# Edits to a minibinder against a DinB-like domain-containing protein

Target, a DinB-like domain-containing protein from Phycisphaerae: MNERELIQKWWGEAWSEGLWAAAWSKSLEGLSPQQAAWAPPSAPGVDTKPGDRHSIWQIVLHMVFWRESWLKRVAGGGRHTDEEYARLNFPDILIASEAAWEHDRRRFKETQDRVGAAFADGKTDHSAIMYLLPHDCYHFGQINYLRAMQGLRPIE

Starting minibinder, 87 residues: SERFRGDFEEILAMFEELAELAAVDPDSEAAKELAERIIERLKELVREKGATLEEVSEFIEEAVANTEDETLATQMYEVFREFARRQ

Co-folded model of the target and the binder:
């Protein structure tokens, strides 16, 4: 199995079966919009700013942003400006409705499929997008921990 | 609420145009310029005509609920988030 085939296999398995952890699809199940939008408070006595900690929903949109950015780039598109990055990297949710959460979960699933297709396409430079896999593994670790903090265990 | 219905109908038409541009390239100059015009129209509604952020968010939710265009929904949520951030 070459590098492209391995990354393609793991990308699909991460979503549907899990890579020694919960499947990514399962880690997003059973979340109300309020649970998805919840961000943990600072530890007692620690002075932190609003926005220093991200909700599950913000992390999902963060992964969507980077998936879409790299898909655009391997298709010949340009990079985002620093201002665009700052704005889109971890957006404020603001509308925490069921419809908004369902929309963003569908958007995330669509990027899952598009990245998988890019790995399967022998013409795409997989070295440009291969880090999406470990990047998103890291973030699903955060997501599973945020679930645990809210009593939504055990996903893993 | 039905307050500002005409204004929201006009803004929805602008969002529909933005969705067409964004389907091709959401980062194009035309898409970014139109997004800025939408934000300015929303600022006018809030600052000059007395609309509340809640009324704007209700408009966004209703418009998204009445469409199957995922690009339109994405643009409406993203533009609203940026508009609100600037307030």
């Amino acid at each position: 199995m070459n590098e492209r085939e391995l990354i393609q296999k793991w990308w699909g398995e991460a979503w549907s079966e899990g890579l020694w952890a919960a499947a990514w699809s399962k880690s997003l199940e059973g979340l109300s919009p309020q649970q998805a939008a919840w961000a943990p408070p600072s530890a007692p006595g620690v002075d932190t700013k609003p926005g220093d900690r991200h909700s599950i929903w913000q992390i999902v949109l963060h992964m969507v942003f980077w998936r879409e950015s790299w898909l655009k780039r391997v298709a010949g598109g340009g990079r985002h400006t620093d201002e665009e990055y700052a704005r889109l990297n971890f957006p404020d949710i603001l509308i925490a409705s069921e419809a908004a959460w369902e929309h963003d979960r569908r958007r995330f699933k669509e990027t899952q499929d598009r990245v998988g297709a890019a790995f399967a396409d022998g013409k795409t430079d997989h070295s440009a997008i291969m880090y999406l896999l470990p990047h998103d593994c890291y973030h699903f670790g955060q997501i599973n921990y945020l679930r645990a903090m809210q009593g939504l265990r055990p996903i893993e | 609420s039905e307050r500002f219905r005409g204004d929201f109908e006009e803004i929805l038409a602008m969002f529909e145009e933005l969705a067409e541009l964004a389907a091709v390239d959401p980062d194009s100059e035309a898409a970014k310029e139109l997004a800025e015009r939408i934000i300015e129209r929303l600022k006018e509604l809030v600052r000059e005509k007395g609309a509340t952020l809640e009324e704007v968010s209700e408009f966004i939710e209703e418009a998204v609920a009445n469409t199957e265009d995922e690009t339109l929904a994405t643009q409406m949520y993203e533009v609203f988030r940026e508009f609100a951030r600037r307030q």

The target site combines a loop bearing Leu94, Ile95 and Ser97 with a helix bearing Ala99, Ala100, His103, Asp104, Arg106 and Arg107. Binder helices 3 and 4 lie against this surface, and further contacts reach target Lys72, Glu84 and Arg87. All structures and binding effects described here are computational predictions, with no experimental measurements behind them.

## Step 1: E61N

E61N, in binder helix 3, is predicted to impair binding relative to the starting design. Binder Glu61 rests against target Ile95 and hydrogen-bonds to target Ser97. Asparagine keeps the hydrogen bond but loses the Ile95 contact and the negative charge, and either loss could contribute. The starting design is retained.

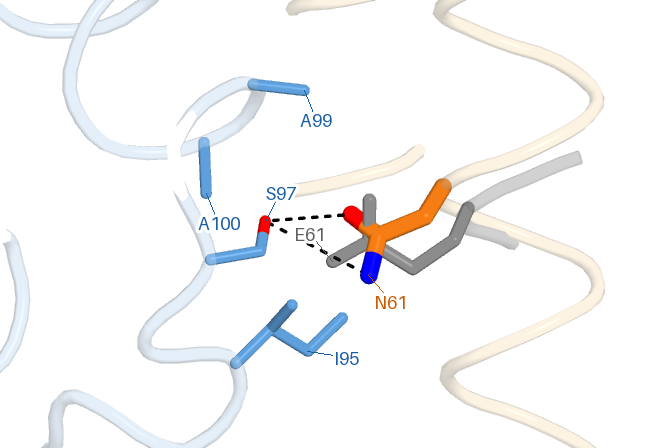
E61N with target Ile95, Ser97, Ala99 and Ala100; close-ups show the old side chain in gray, the new one in orange and target residues in blue. These views use one predicted model apiece and draw its polar contacts as dashes; only those that persist from model to model count as bonds in the text.

## Step 2: A65I

The modelled interface improves with A65I, one turn further along helix 3. Binder Ala65 has no consistent contact with the target, whereas isoleucine just reaches target Ala99. The larger hydrophobic side chain may cover a little more nonpolar surface, although the contact is light. A65I is carried forward.

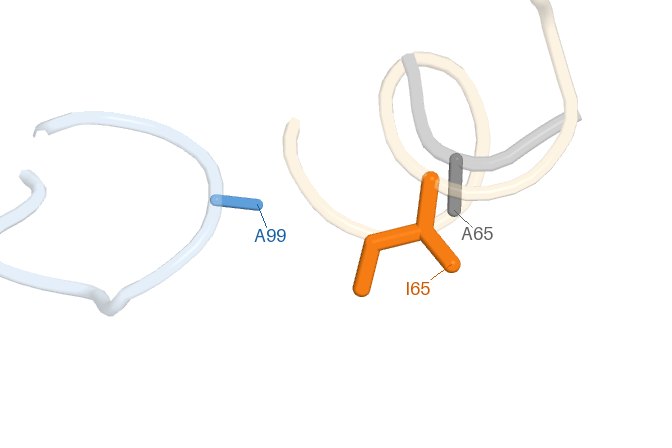
A65I shown with target Ala99.

## Step 3: E61S

With E61S, the binder is predicted to bind far worse than the best design so far. Binder Glu61 hydrogen-bonds to target Ser97 in that design, but the serine variant cannot be placed reliably on the target. Serine is both short and uncharged, so it may be a poor substitute for the carboxylate. The edit is discarded.

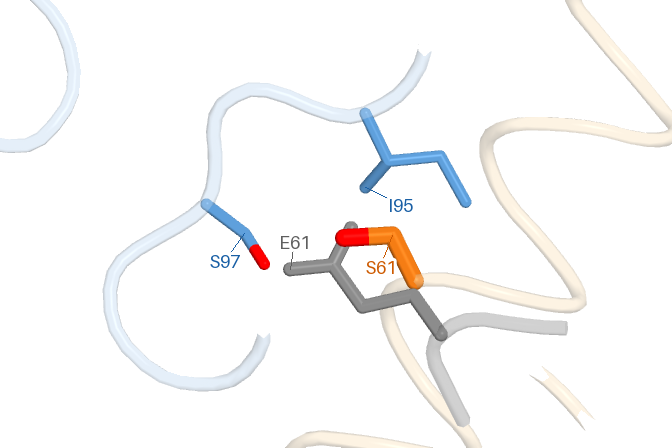
E61S shown with target Ile95 and Ser97.

## Step 4: E70D

E70D, in helix 4, is predicted to be neutral. Binder Glu70 forms a hydrogen bond with target His103 and a salt bridge with target Arg106. Aspartate, one methylene shorter, keeps only the salt bridge, which suggests that this hydrogen bond adds little while the charge pair persists. Glu70 stays.

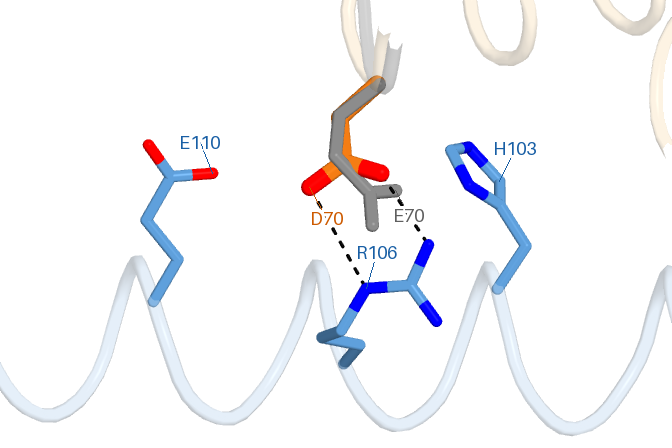
E70D shown with target His103, Arg106 and Glu110.

## Step 5: E78Q

The helix 4 edit E78Q is expected to leave binding about the same. Binder Glu78 pairs with target Arg107, while the uncharged glutamine lies against target Leu88 instead. The new packing may offset the lost salt bridge, or the bridge may contribute little to begin with. The edit is not adopted.

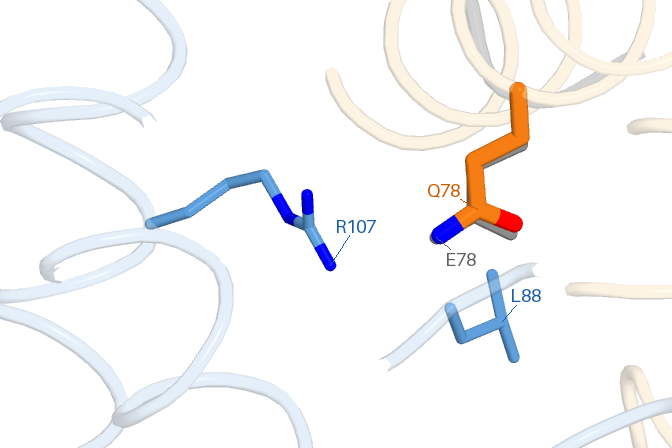
E78Q shown with target Leu88 and Arg107.

## Step 6: F80Y

F80Y, also in helix 4, is predicted to be deleterious. Both aromatic side chains sit against target Leu94 and Ile95, so the contacts do not explain the difference. One possibility is that the added hydroxyl is costly to accommodate in nonpolar surroundings. The binder keeps Phe80.

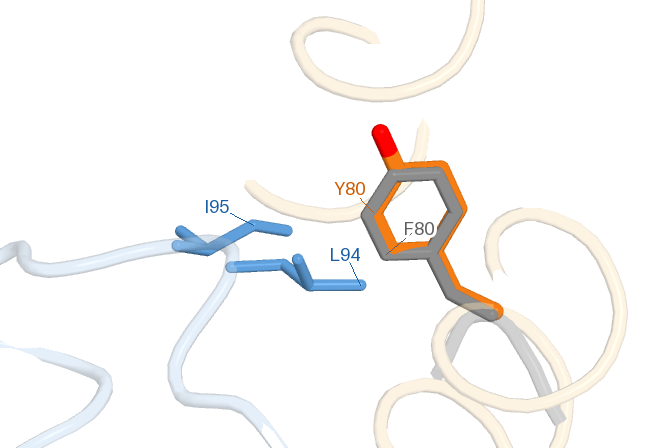
F80Y shown with target Leu94 and Ile95.

## Step 7: Y77R

The Y77R variant is expected to be a much weaker binder. From helix 4, binder Tyr77 packs against target Ile95, Ala100 and His103 and hydrogen-bonds to the Ala100 backbone, linking the loop and helix of the site. With arginine, no dependable binding mode emerges. A flexible, charged chain probably cannot replace the flat ring on this largely nonpolar patch. Tyr77 is retained.

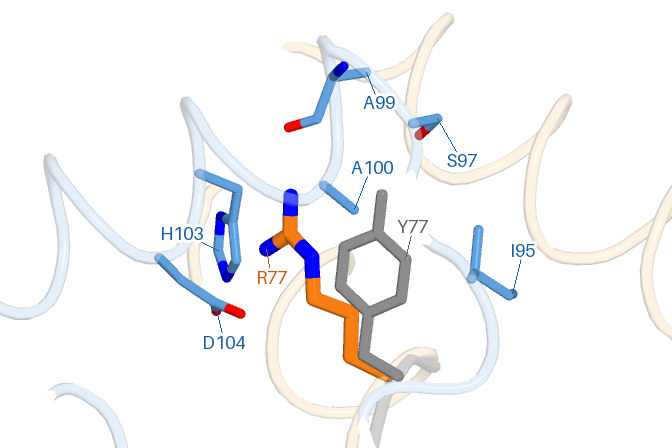
Y77R laid onto the earlier design's pose, with target Ile95, Ser97, Ala99, Ala100, His103 and Asp104.

## Step 8: K32I

The modelled interface deteriorates with K32I, in helix 2. Binder Lys32 forms a salt bridge with target Glu84, which isoleucine only grazes. A branched hydrocarbon offers a carboxylate neither countercharge nor hydrogen bonds, so the lost ion pair is a likely cause. The edit is dropped.

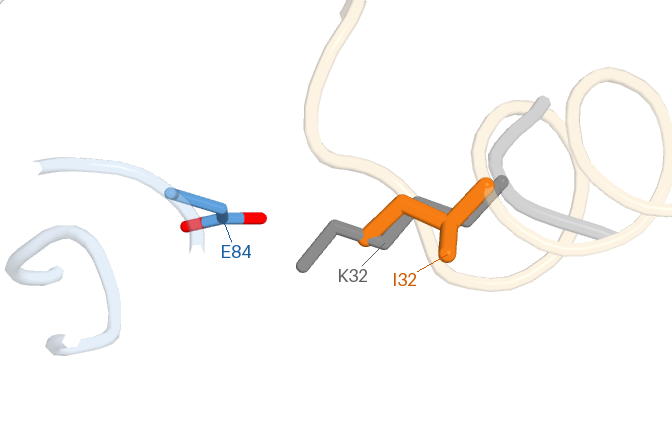
K32I shown with target Glu84.

## Step 9: E82K

E82K, a charge reversal in helix 4, is predicted to impair binding severely. Binder Glu82 lies along target Arg87 and forms a salt bridge with it, whereas the placement of the lysine variant is uncertain. Repulsion between lysine and Arg87 is a plausible explanation, though this step alone cannot separate it from loss of the bridge. Glu82 is kept.

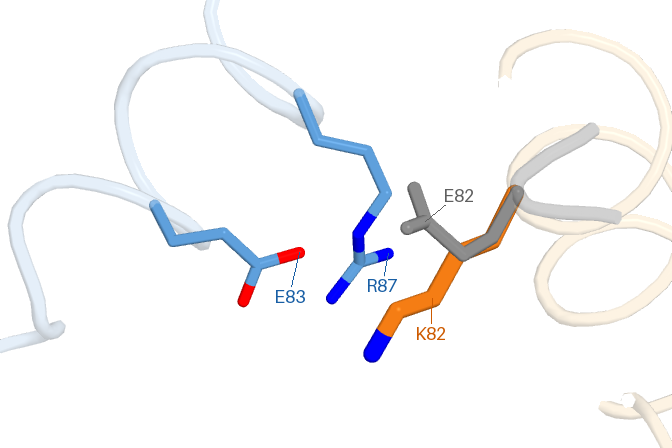
E82K shown with target Glu83 and Arg87.

## Step 10: R81Q

At the neighboring binder position, R81Q is predicted to be strongly deleterious. Binder Arg81 packs against target Leu94 and forms a salt bridge with target Asp104. The glutamine variant yields no reliable complex. Being shorter and neutral, glutamine probably cannot serve both the hydrophobic loop residue and the acidic helix residue. Arg81 remains.

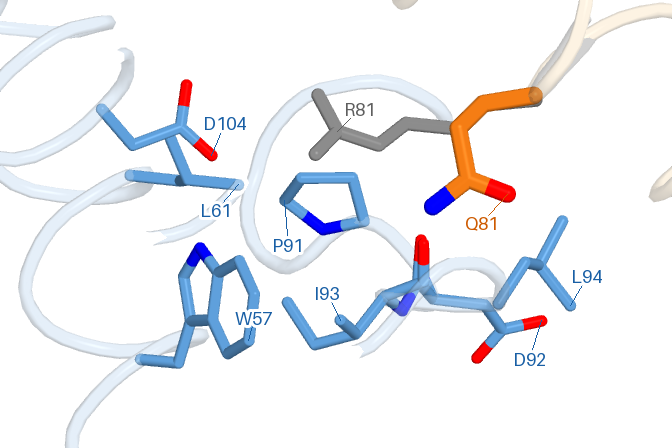
R81Q laid onto the earlier design's pose, with target residues including Ile93, Leu94 and Asp104.

## Step 11: E82A

E82A is predicted to bind about as well as the best design so far. Alanine gives up the salt bridge from binder Glu82 to target Arg87 and keeps only a marginal contact there. The bridge therefore seems dispensable, and the large penalty for E82K more likely comes from introducing a positive charge. The edit is not carried forward.

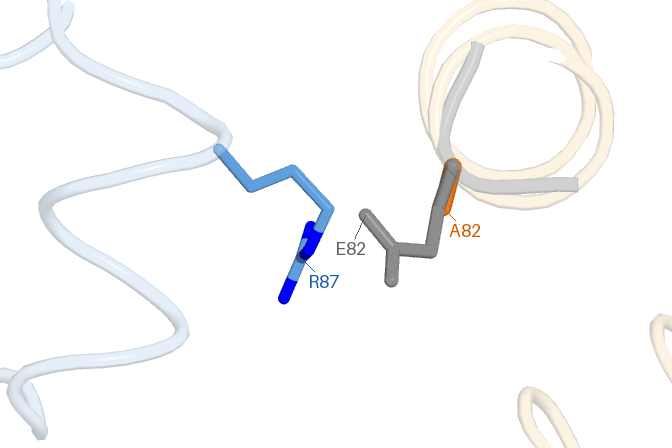
E82A shown with target Arg87.

## Step 12: E61D

E61D is predicted to improve binding. Aspartate preserves the hydrogen bond from helix 3 to target Ser97, and elsewhere binder Thr74 gains a backbone hydrogen bond with target His103. Since asparagine and serine both fare worse than glutamate, the position appears to favor a carboxylate, a strong hydrogen-bond acceptor. The shorter acid may also let the binder settle more closely. E61D joins A65I in the best design so far.

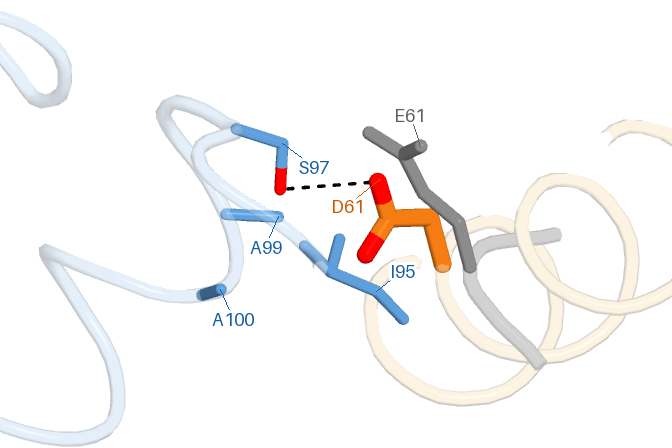
E61D shown with target Ile95, Ser97, Ala99 and Ala100.

## Step 13: D27N

D27N, in a binder loop, is expected to give a weaker binder. Binder Asp27 packs against target Lys72 and forms a salt bridge with it, while also lying near the like-charged target Glu84. Asparagine merely brushes target Lys72, His80 and Glu84. The lost attraction apparently outweighs any relief from repulsion, and Asp27 is retained.

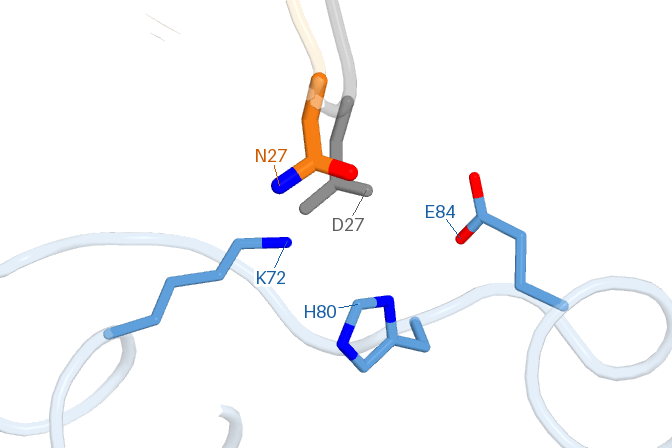
D27N shown with target Lys72, His80 and Glu84.

## Step 14: A73P

With A73P in helix 4, the design is predicted to bind worse. Proline touches target His103 as alanine does, but the adjacent binder Thr74 loses its packing against target Arg107. Proline lacks a backbone amide hydrogen and restricts local geometry, so it may distort this part of the helix. The edit is discarded.

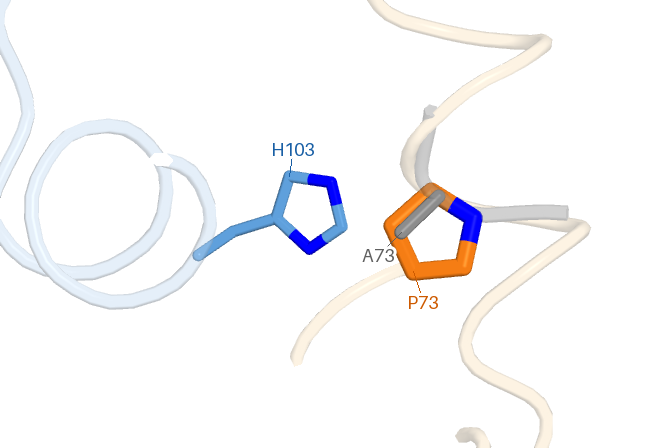
A73P shown with target His103.

## Step 15: S57L

S57L, in helix 3, is predicted to be beneficial. Serine and leucine both contact target Ile95, but leucine offers a larger nonpolar surface that probably suits it better. Elsewhere, binder Asp61 gains packing against target Ala99 and binder Phe80 loses contact with target Ile95, suggesting a small rearrangement. S57L is carried forward with E61D and A65I.

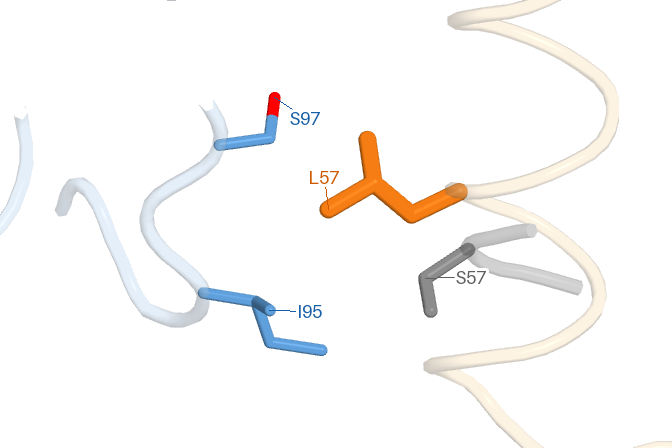
S57L shown with target Ile95 and Ser97.

## Step 16: A73D

The modelled interface deteriorates sharply with A73D. Aspartate keeps the contact that binder Ala73 makes with target His103, while binder Glu70 comes against target Glu110 and binder Glu82 loses its salt bridge to target Arg87. Given the neutral E82A, that bridge is unlikely to explain much. Confining a charge against His103 and bringing two glutamates together may matter more. Ala73 is kept.

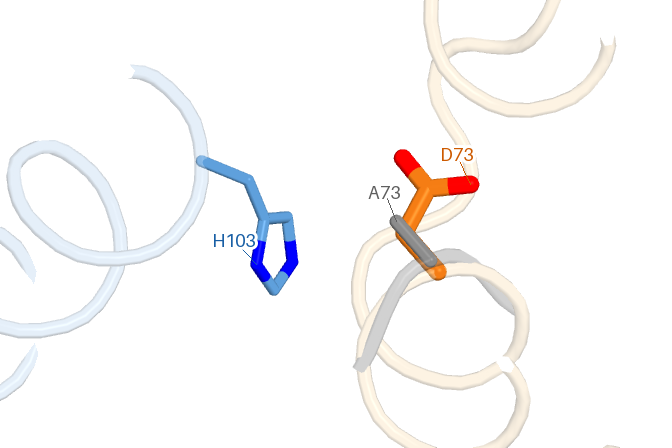
A73D shown with target His103.

## S57L+E61D+A65I

The best design overall carries S57L+E61D+A65I, all in helix 3. It is predicted to bind far better than the starting design, and its interface is modelled with confidence.

Final sequence: SERFRGDFEEILAMFEELAELAAVDPDSEAAKELAERIIERLKELVREKGATLEEVLEFIDEAVINTEDETLATQMYEVFREFARRQ

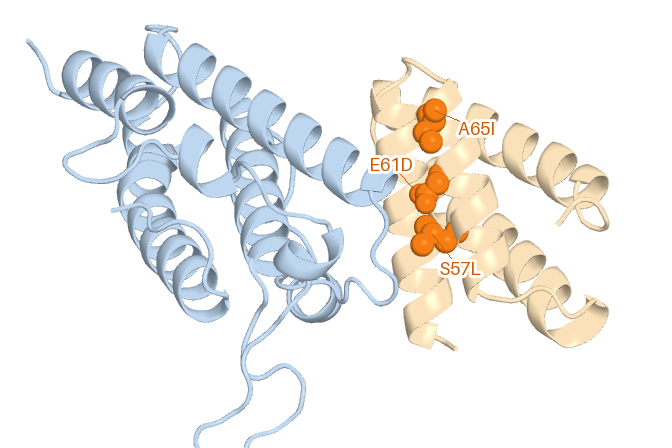
The whole final complex, with the target in pale blue, the binder in pale orange and the side chains that differ from the start as orange spheres.

On binder helix 3, the predictions favor hydrophobic side chains at positions 57 and 65, facing target Ile95 and Ala99. Between them, position 61 favors a carboxylate directed at target Ser97, with aspartate preferred over glutamate.

On binder helix 4, they favor tyrosine at 77 against target Ala100 and His103, arginine at 81 opposite target Asp104, and a small, helix-compatible alanine at 73. The outlying salt bridges, from binder Asp27 to target Lys72 and from binder Lys32 to target Glu84, also appear worth preserving. Binder positions 70, 78 and 82 are more permissive, accepting aspartate, glutamine and alanine, respectively.

The binder changes that the predictions disfavor are asparagine or serine at 61, proline or aspartate at 73, arginine at 77, an added ring hydroxyl at 80, a positive charge at 82, and loss of the charge at 27, 32 or 81.